An arginine-rich strand lying beside a helix that mixes leucines with polar residues poses an awkward chemical problem. A binder has to accommodate positive charge, nonpolar surface and hydrogen-bonding groups within one patch, and make up for the water it displaces. The site belongs to the protein component of ribonuclease P from Gloeobacterales.

Target sequence: MLPKCHRLRRHRDFEQVHRRGRRHSTARLHLLILRDDGGASRIGITTSRKVGNAVRRNRWRRLIRESLREVLPKIAPGYKIVVVVRSQPQEAEVPAYLEVRAEVHSLLLTSGVLAEGSTGA

The starting design, a 74-residue minibinder: MKLASARQERIDPLTGKIYIVYRFYEEGNSPEDYQPSFHGYKENLKDKSDEEIEKMFRKDAEEFLEKYPEYYEQ

Structure prediction before any mutation:
Amino acid sequence: MLPKCHRLRRHRDFEQVHRRGRRHSTARLHLLILRDDGGASRIGITTSRKVGNAVRRNRWRRLIRESLREVLPKIAPGYKIVVVVRSQPQEAEVPAYLEVRAEVHSLLLTSGVLAEGSTGA
Amino acid sequence: MKLASARQERIDPLTGKIYIVYRFYEEGNSPEDYQPSFHGYKENLKDKSDEEIEKMFRKDAEEFLEKYPEYYEQ
């Protein structure tokens, strides 16, 4: 689980990020990023029923959360971030952790919020 | 609105695999990190030409902007 200061929790914040955030995508994920005045960046994860049943949605959330935890110190402060799992073919398997981690990392790199030398301190 | 695109290849430091990135932006501007981007691993796109890849990602970008037409205005 992400630390409380890094959790995006309010429905209004998710809605704001969806409406106004910068979008970066792969076949399986959207990364949405909105500049915020706050301190630590806050991150949420969304899935929909188009992703699959509750077991698959929970697995996606777990894998994404673990991927984010690994890089959290490198994420620049001052953002609201939402990771959206895109709709999946009905028979699609949830990817292995290393594949999810790679996709999350590549999205963070491409979006410019993953900075070298920056620590979570 | 007319969208220009810019292509970049990057190496995923975790896997060593190459991924192809397209950024979409209003024609007349320059590509920036904040603009919408789409990427996929080159190995999963081998059967497609660069033109086909760009058109596929452009469709995603256009569908997004139909849903959020004010995206570049704010």

All structures here are generated by a model, and all effects on binding are predicted from them rather than measured.

## Mutant 1: position 74

With aspartate in place of Gln74, the binder's last residue, the design underperforms the start in silico. Glutamine only grazes target Arg20, and the mutant cannot be placed reliably on the target. So marginal a contact does not explain the loss. The start remains the running best.

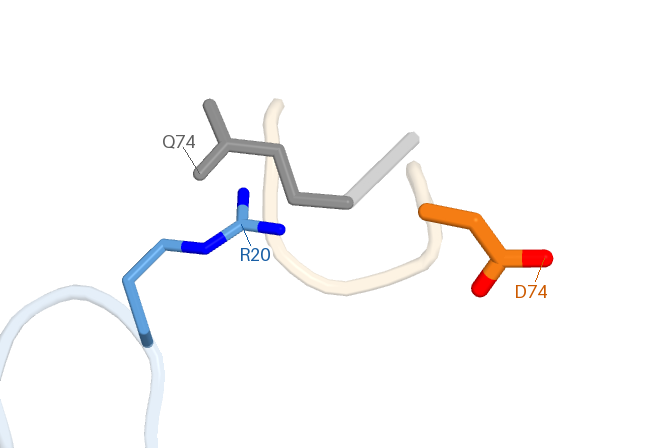
Aspartate in place of Gln74 near target Arg20, with the old side chain gray, the new one orange and the target's residues blue. Dashes in these pictures mark polar contacts in a single prediction; the text follows the consensus of the predictions, so the two can differ.

## Mutant 2: position 23

Glutamine in place of Arg23, on the binder's second strand, reduces predicted binding. The arginine hydrogen-bonds to the backbone of target Thr110, whereas the mutant's binding mode is uncertain. Glutamine can also donate hydrogen bonds, but may be too short to reach.

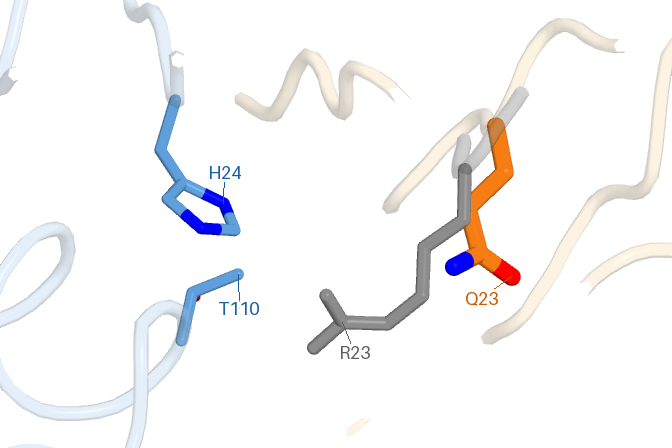
Glutamine in place of binder Arg23, with target His24 and Thr110.

## Mutant 3: position 37

Arginine in place of Ser37, on the third strand, has a strongly negative predicted effect. Serine pairs backbone to backbone with target Arg23 and Ser25, as in a β-sheet, and hydrogen-bonds to target His24. No dependable complex emerges with arginine, whose bulk probably keeps the strands apart.

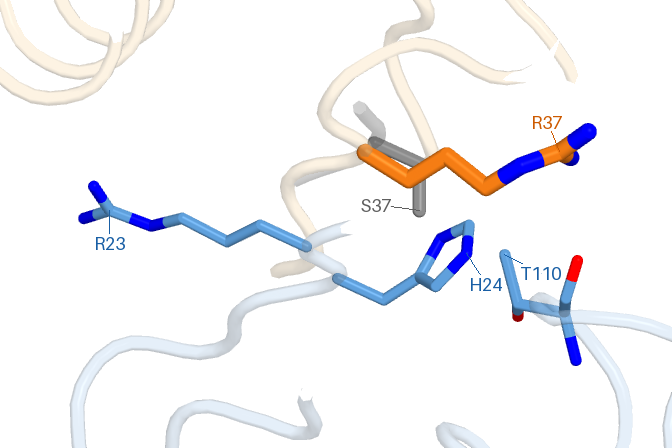
Arginine in place of Ser37, overlaid on the earlier pose, with target Arg23, His24 and Thr110.

## Mutant 4: position 14

With arginine in place of Leu14, predicted affinity decreases sharply. This loop leucine rests against Arg101 and His105 of the target helix, and the mutant's placement is unresolved. A likely reason is that leucine suits the nonpolar parts of those side chains, while arginine brings like charges together.

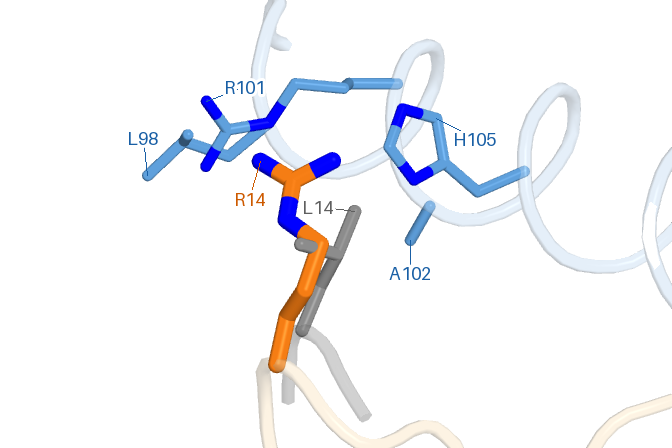
Arginine in place of Leu14, overlaid on the earlier pose, with target Leu98, Arg101, Ala102 and His105.

## Mutant 5: position 60

Tryptophan in place of Asp60, in the binder's helix, underperforms by a wide margin in silico. Aspartate forms a salt bridge with target Arg86, which a large neutral ring cannot do, and the model finds no convincing arrangement for the mutant. Lost charge, added bulk or both could be responsible.

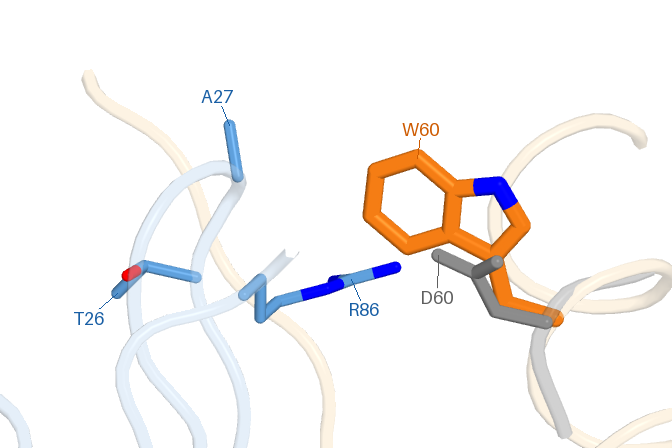
Tryptophan in place of Asp60, overlaid on the earlier pose, with target Thr26, Ala27 and Arg86.

## Mutant 6: position 10

Methionine in place of Arg10, on the first strand, outperforms the start in silico. Where arginine only brushes target Leu109 and Thr110, methionine settles against both. Its flexible, nonpolar side chain plausibly suits the leucine and the threonine's methyl group.

Elsewhere, binder Tyr34 gains a hydrogen bond to target His24, and binder Gln35 bonds to the backbone of target Gly21 and Arg23. Binder Pro13, Ser37 and Tyr68 lose contacts with target Leu109, His24 and His18, respectively. This mutant becomes the running best.

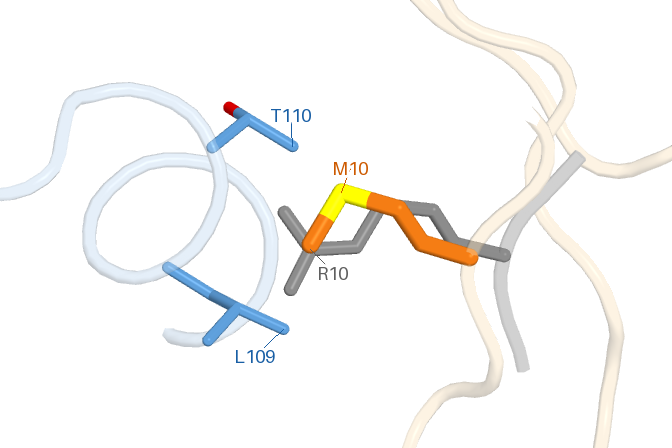
Methionine in place of Arg10, with target Leu109 and Thr110.

## Mutant 7: position 64

Glutamine in place of Phe64, in the binder's helix, greatly reduces predicted binding relative to the running best. Phenylalanine lies against target Arg23, while the mutant has no trustworthy bound structure. An aromatic face is a good partner for arginine, and a polar amide probably cannot stand in for it.

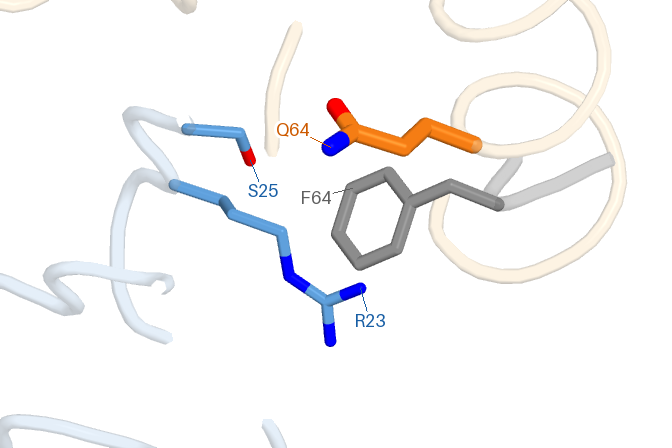
Glutamine in place of Phe64, with target Arg23 and Ser25.

## Mutant 8: position 23

For alanine in place of binder Arg23, the predicted effect is large and negative. A methyl group cannot supply the hydrogen bond to the backbone of target Thr110, and the docking becomes uncertain. As with glutamine, the result suggests a need for a long hydrogen-bond donor.

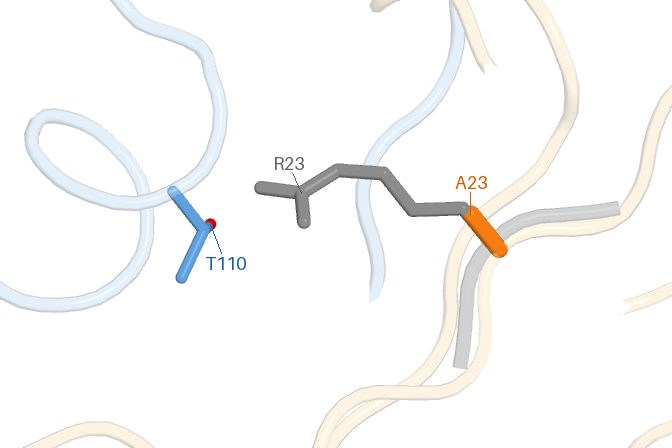
Alanine in place of binder Arg23, overlaid on the earlier pose, with target Thr110.

## Mutant 9: position 19

With leucine in place of Tyr19, on the second strand, predicted affinity increases. Both side chains sit against target Ser106, and binder Tyr71 loses a hydrogen bond to the backbone of target Arg19, so the contacts do not explain the gain. The smaller leucine may simply fit the helix surface better. It joins Met10 in the running best.

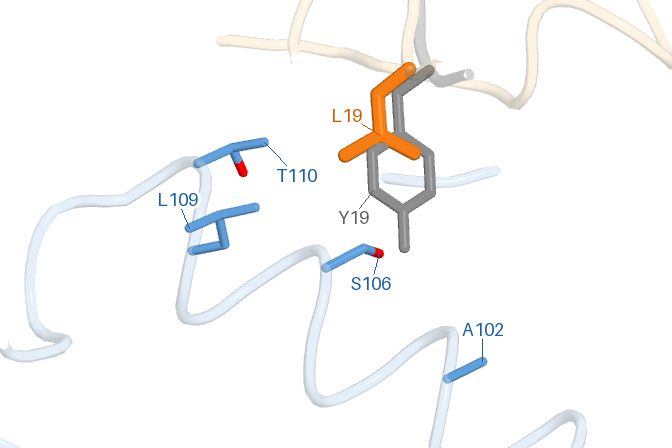
Leucine in place of Tyr19, with target Ala102, Ser106, Leu109 and Thr110.

## Mutant 10: position 37

Histidine in place of Ser37 falls far below the running best in silico. Serine's backbone pairs with target Arg23 and Ser25, but with histidine the binder has no well-defined position. Since arginine also fares poorly, space beside the paired strands appears limited. Even a residue that binds through its backbone can be constrained in size.

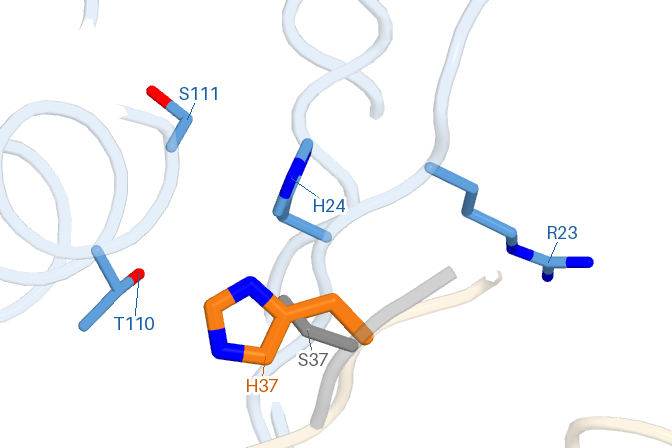
Histidine in place of Ser37, with target Arg23, His24, Thr110 and Ser111.

## Mutant 11: position 26

Arginine in place of Glu26, on the second strand, improves predicted binding. Neither residue makes lasting contact with the target, though binder His39 gains a hydrogen bond to target Thr110. The benefit may be indirect, through a small shift in how the binder's sheet sits. Arg26 is carried forward with Met10 and Leu19.

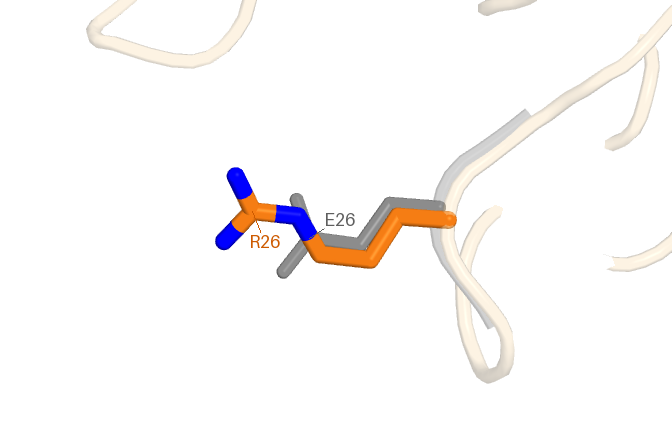
Arginine in place of Glu26, with no target residue close enough to be drawn.

## Mutant 12: position 34

With aspartate in place of Tyr34, in the loop before the third strand, predicted affinity decreases steeply. Tyrosine lies against target Arg22 and His24, hydrogen-bonding to His24 and, through its backbone, to Arg22. Aspartate keeps only the packing against Arg22.

Binder Glu32 and Gln35 also lose contacts around target Gly21 and Arg22, while binder Ser37 and Tyr71 gain contacts with target His24 and Arg22, respectively. A negative charge beside an arginine apparently cannot make up for the ring and the network around it.

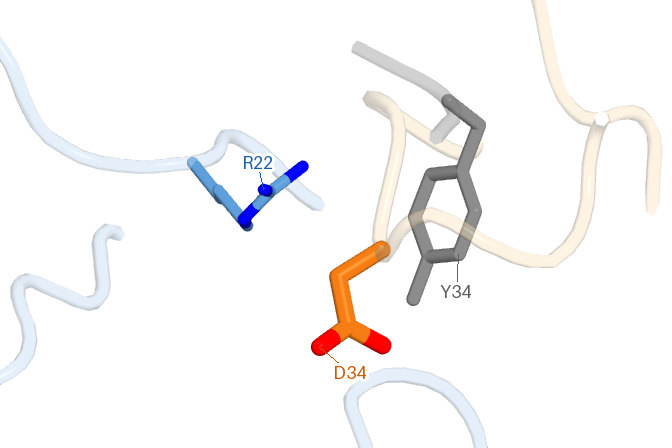
Aspartate in place of Tyr34 beside target Arg22, with the old binder overlaid on the new pose.

## Mutant 13: position 74

Aspartate in place of Gln74, now made in the running best, leaves predicted binding essentially unchanged. The glancing contact with target Arg20 disappears, and nothing steady replaces it. The same substitution is unfavorable in the starting design, so its effect seems to depend on the rest of the sequence. Gln74 stays.

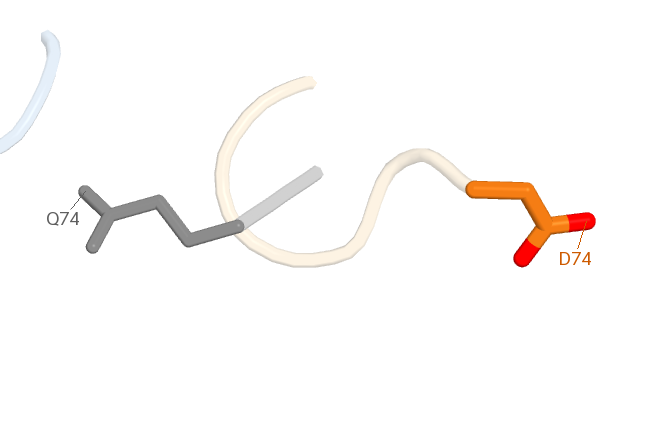
Aspartate in place of Gln74, with the old binder overlaid on the new pose and no target residue near enough to draw.

## Mutant 14: position 23

Glycine in place of binder Arg23 underperforms heavily in silico. The hydrogen bond to the backbone of target Thr110 is gone, and binder Glu32 and Tyr34 lose contacts with target Arg22. New hydrogen bonds from binder Ser37 and Tyr71 do not compensate. Lost reach is again the likely cause, and glycine may also loosen the strand.

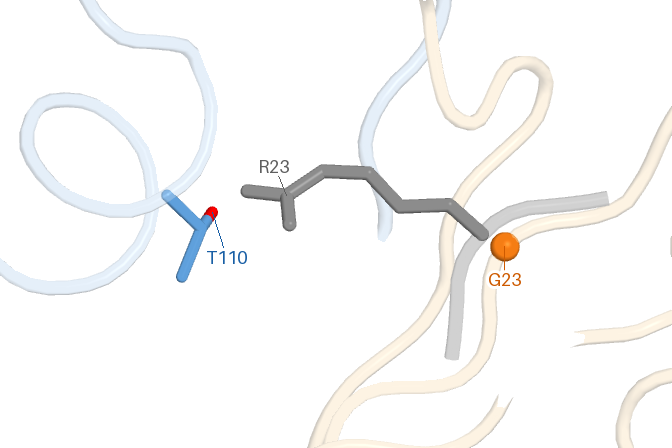
Glycine in place of binder Arg23, with target Thr110.

## Mutant 15: position 34

Serine in place of Tyr34 has a negative predicted effect. It keeps none of tyrosine's hold on target Arg22 and His24, and binder Glu32 and Gln35 lose hydrogen bonds, although binder Ser37 and Tyr71 gain contacts. A hydroxyl on so short a side chain presumably cannot reach where tyrosine's does.

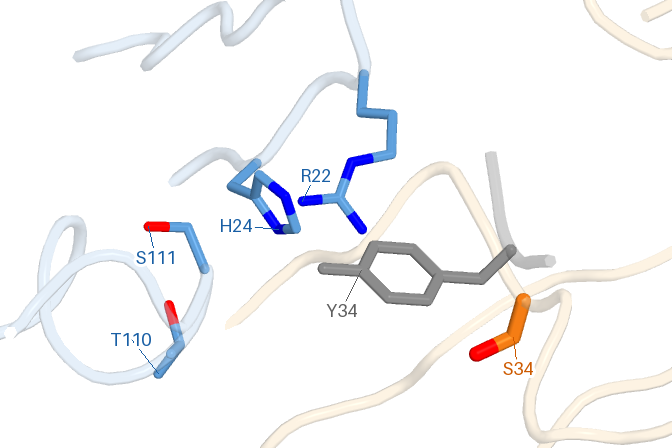
Serine in place of Tyr34, with target Arg22, His24, Thr110 and Ser111.

## Mutant 16: position 34

With phenylalanine in place of Tyr34, predicted binding is reduced. Only the hydroxyl is removed, yet the ring leaves target His24 and merely skims Arg22. Binder Gln35 and His39 lose hydrogen bonds, while Ser37 picks one up to target His24. Read alongside serine, this suggests that ring and hydroxyl work together, with the hydrogen bond holding the ring where it can pack.

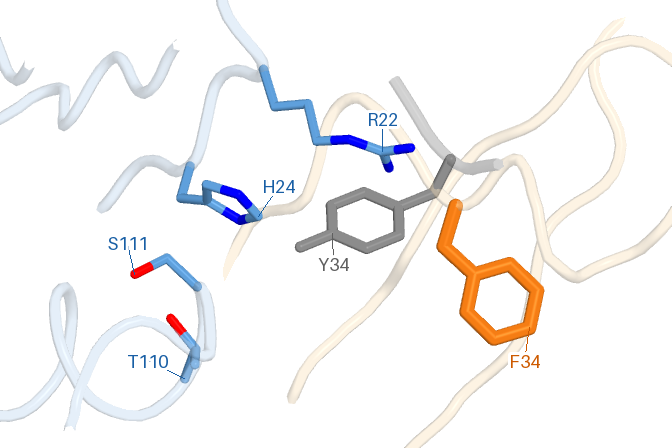
Phenylalanine in place of Tyr34, with target Arg22, His24, Thr110 and Ser111.

## Mutant 17: position 38

Histidine in place of Phe38, on the third strand, decreases predicted affinity. It keeps the contact with target Ser25 and adds Thr26, and binder Ser37 and Tyr41 gain hydrogen bonds to target His24 and the Ala102 backbone, respectively. However, binder Glu32 loses its bond to target Arg22, and Tyr34 its bond to target His24. Those loop interactions may be worth more than the new ones.

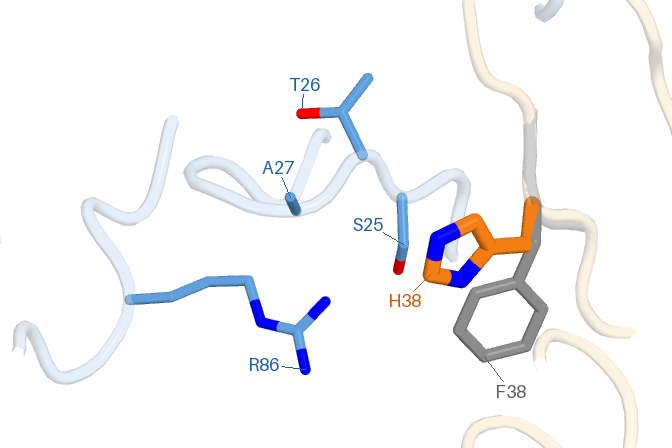
Histidine in place of Phe38, with target Ser25, Thr26, Ala27 and Arg86.

## Mutant 18: position 19

For glutamate in place of Leu19, the predicted effect is strongly negative. Leucine nestles against target Ser106, whereas the mutant yields no reliable complex. Both tyrosine and leucine offer nonpolar surface here, so the penalty plausibly comes from burying a charge against the helix.

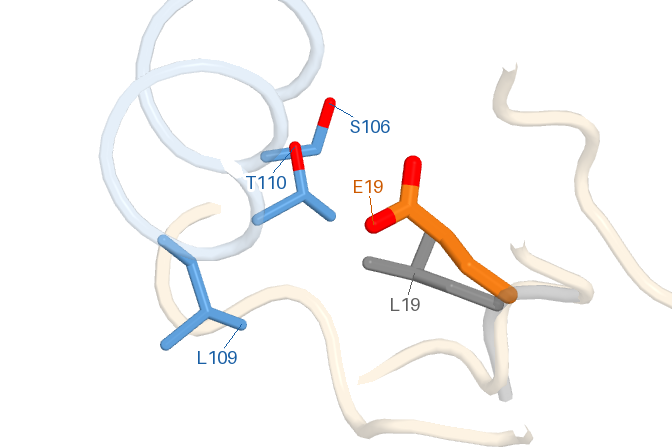
Glutamate in place of Leu19, overlaid on the earlier pose, with target Ser106, Leu109 and Thr110.

## The overall best design

The best design carries methionine in place of Arg10, leucine in place of Tyr19 and arginine in place of Glu26. It far outperforms the start in silico, and its interface is modelled with confidence.

Final sequence: MKLASARQEMIDPLTGKILIVYRFYREGNSPEDYQPSFHGYKENLKDKSDEEIEKMFRKDAEEFLEKYPEYYEQ

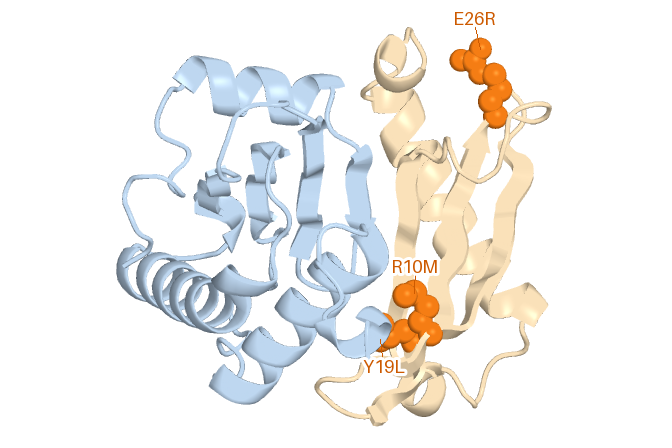
The whole final complex, with the target pale blue, the binder pale orange and the side chains that differ from the start as orange spheres.

## What this target wants from a binder

The predictions favor a binder strand that pairs with the backbone of target Arg23 and Ser25, with a small serine at binder position 37 and phenylalanine rather than histidine at 38. Binder His39, never varied here, links that strand to Ser106, Leu107 and Thr110 of the target helix. Aromatic side chains are favored against the target strand's arginines: binder Tyr34, with both ring and hydroxyl, at target Arg22 and His24, and binder Phe64 at target Arg23.

Along the target helix, the predictions favor nonpolar side chains, namely binder Met10, Leu14 and Leu19, together with the long reach of binder Arg23 to the backbone of target Thr110. Arginine is preferred to glutamate at binder position 26, apparently indirectly. Aspartate is preferred to tryptophan at 60, although its starting salt bridge is not among the final contacts.

The changes to avoid in the binder, by these predictions, are bulk at 37, a shorter side chain at 23, loss of the ring at 34 or 64, and charged residues such as arginine at 10 or 14 and glutamate at 19. Despite the site's many arginines, none of the acidic substitutions tried improves predicted binding, so local fit appears to be a better guide than overall charge.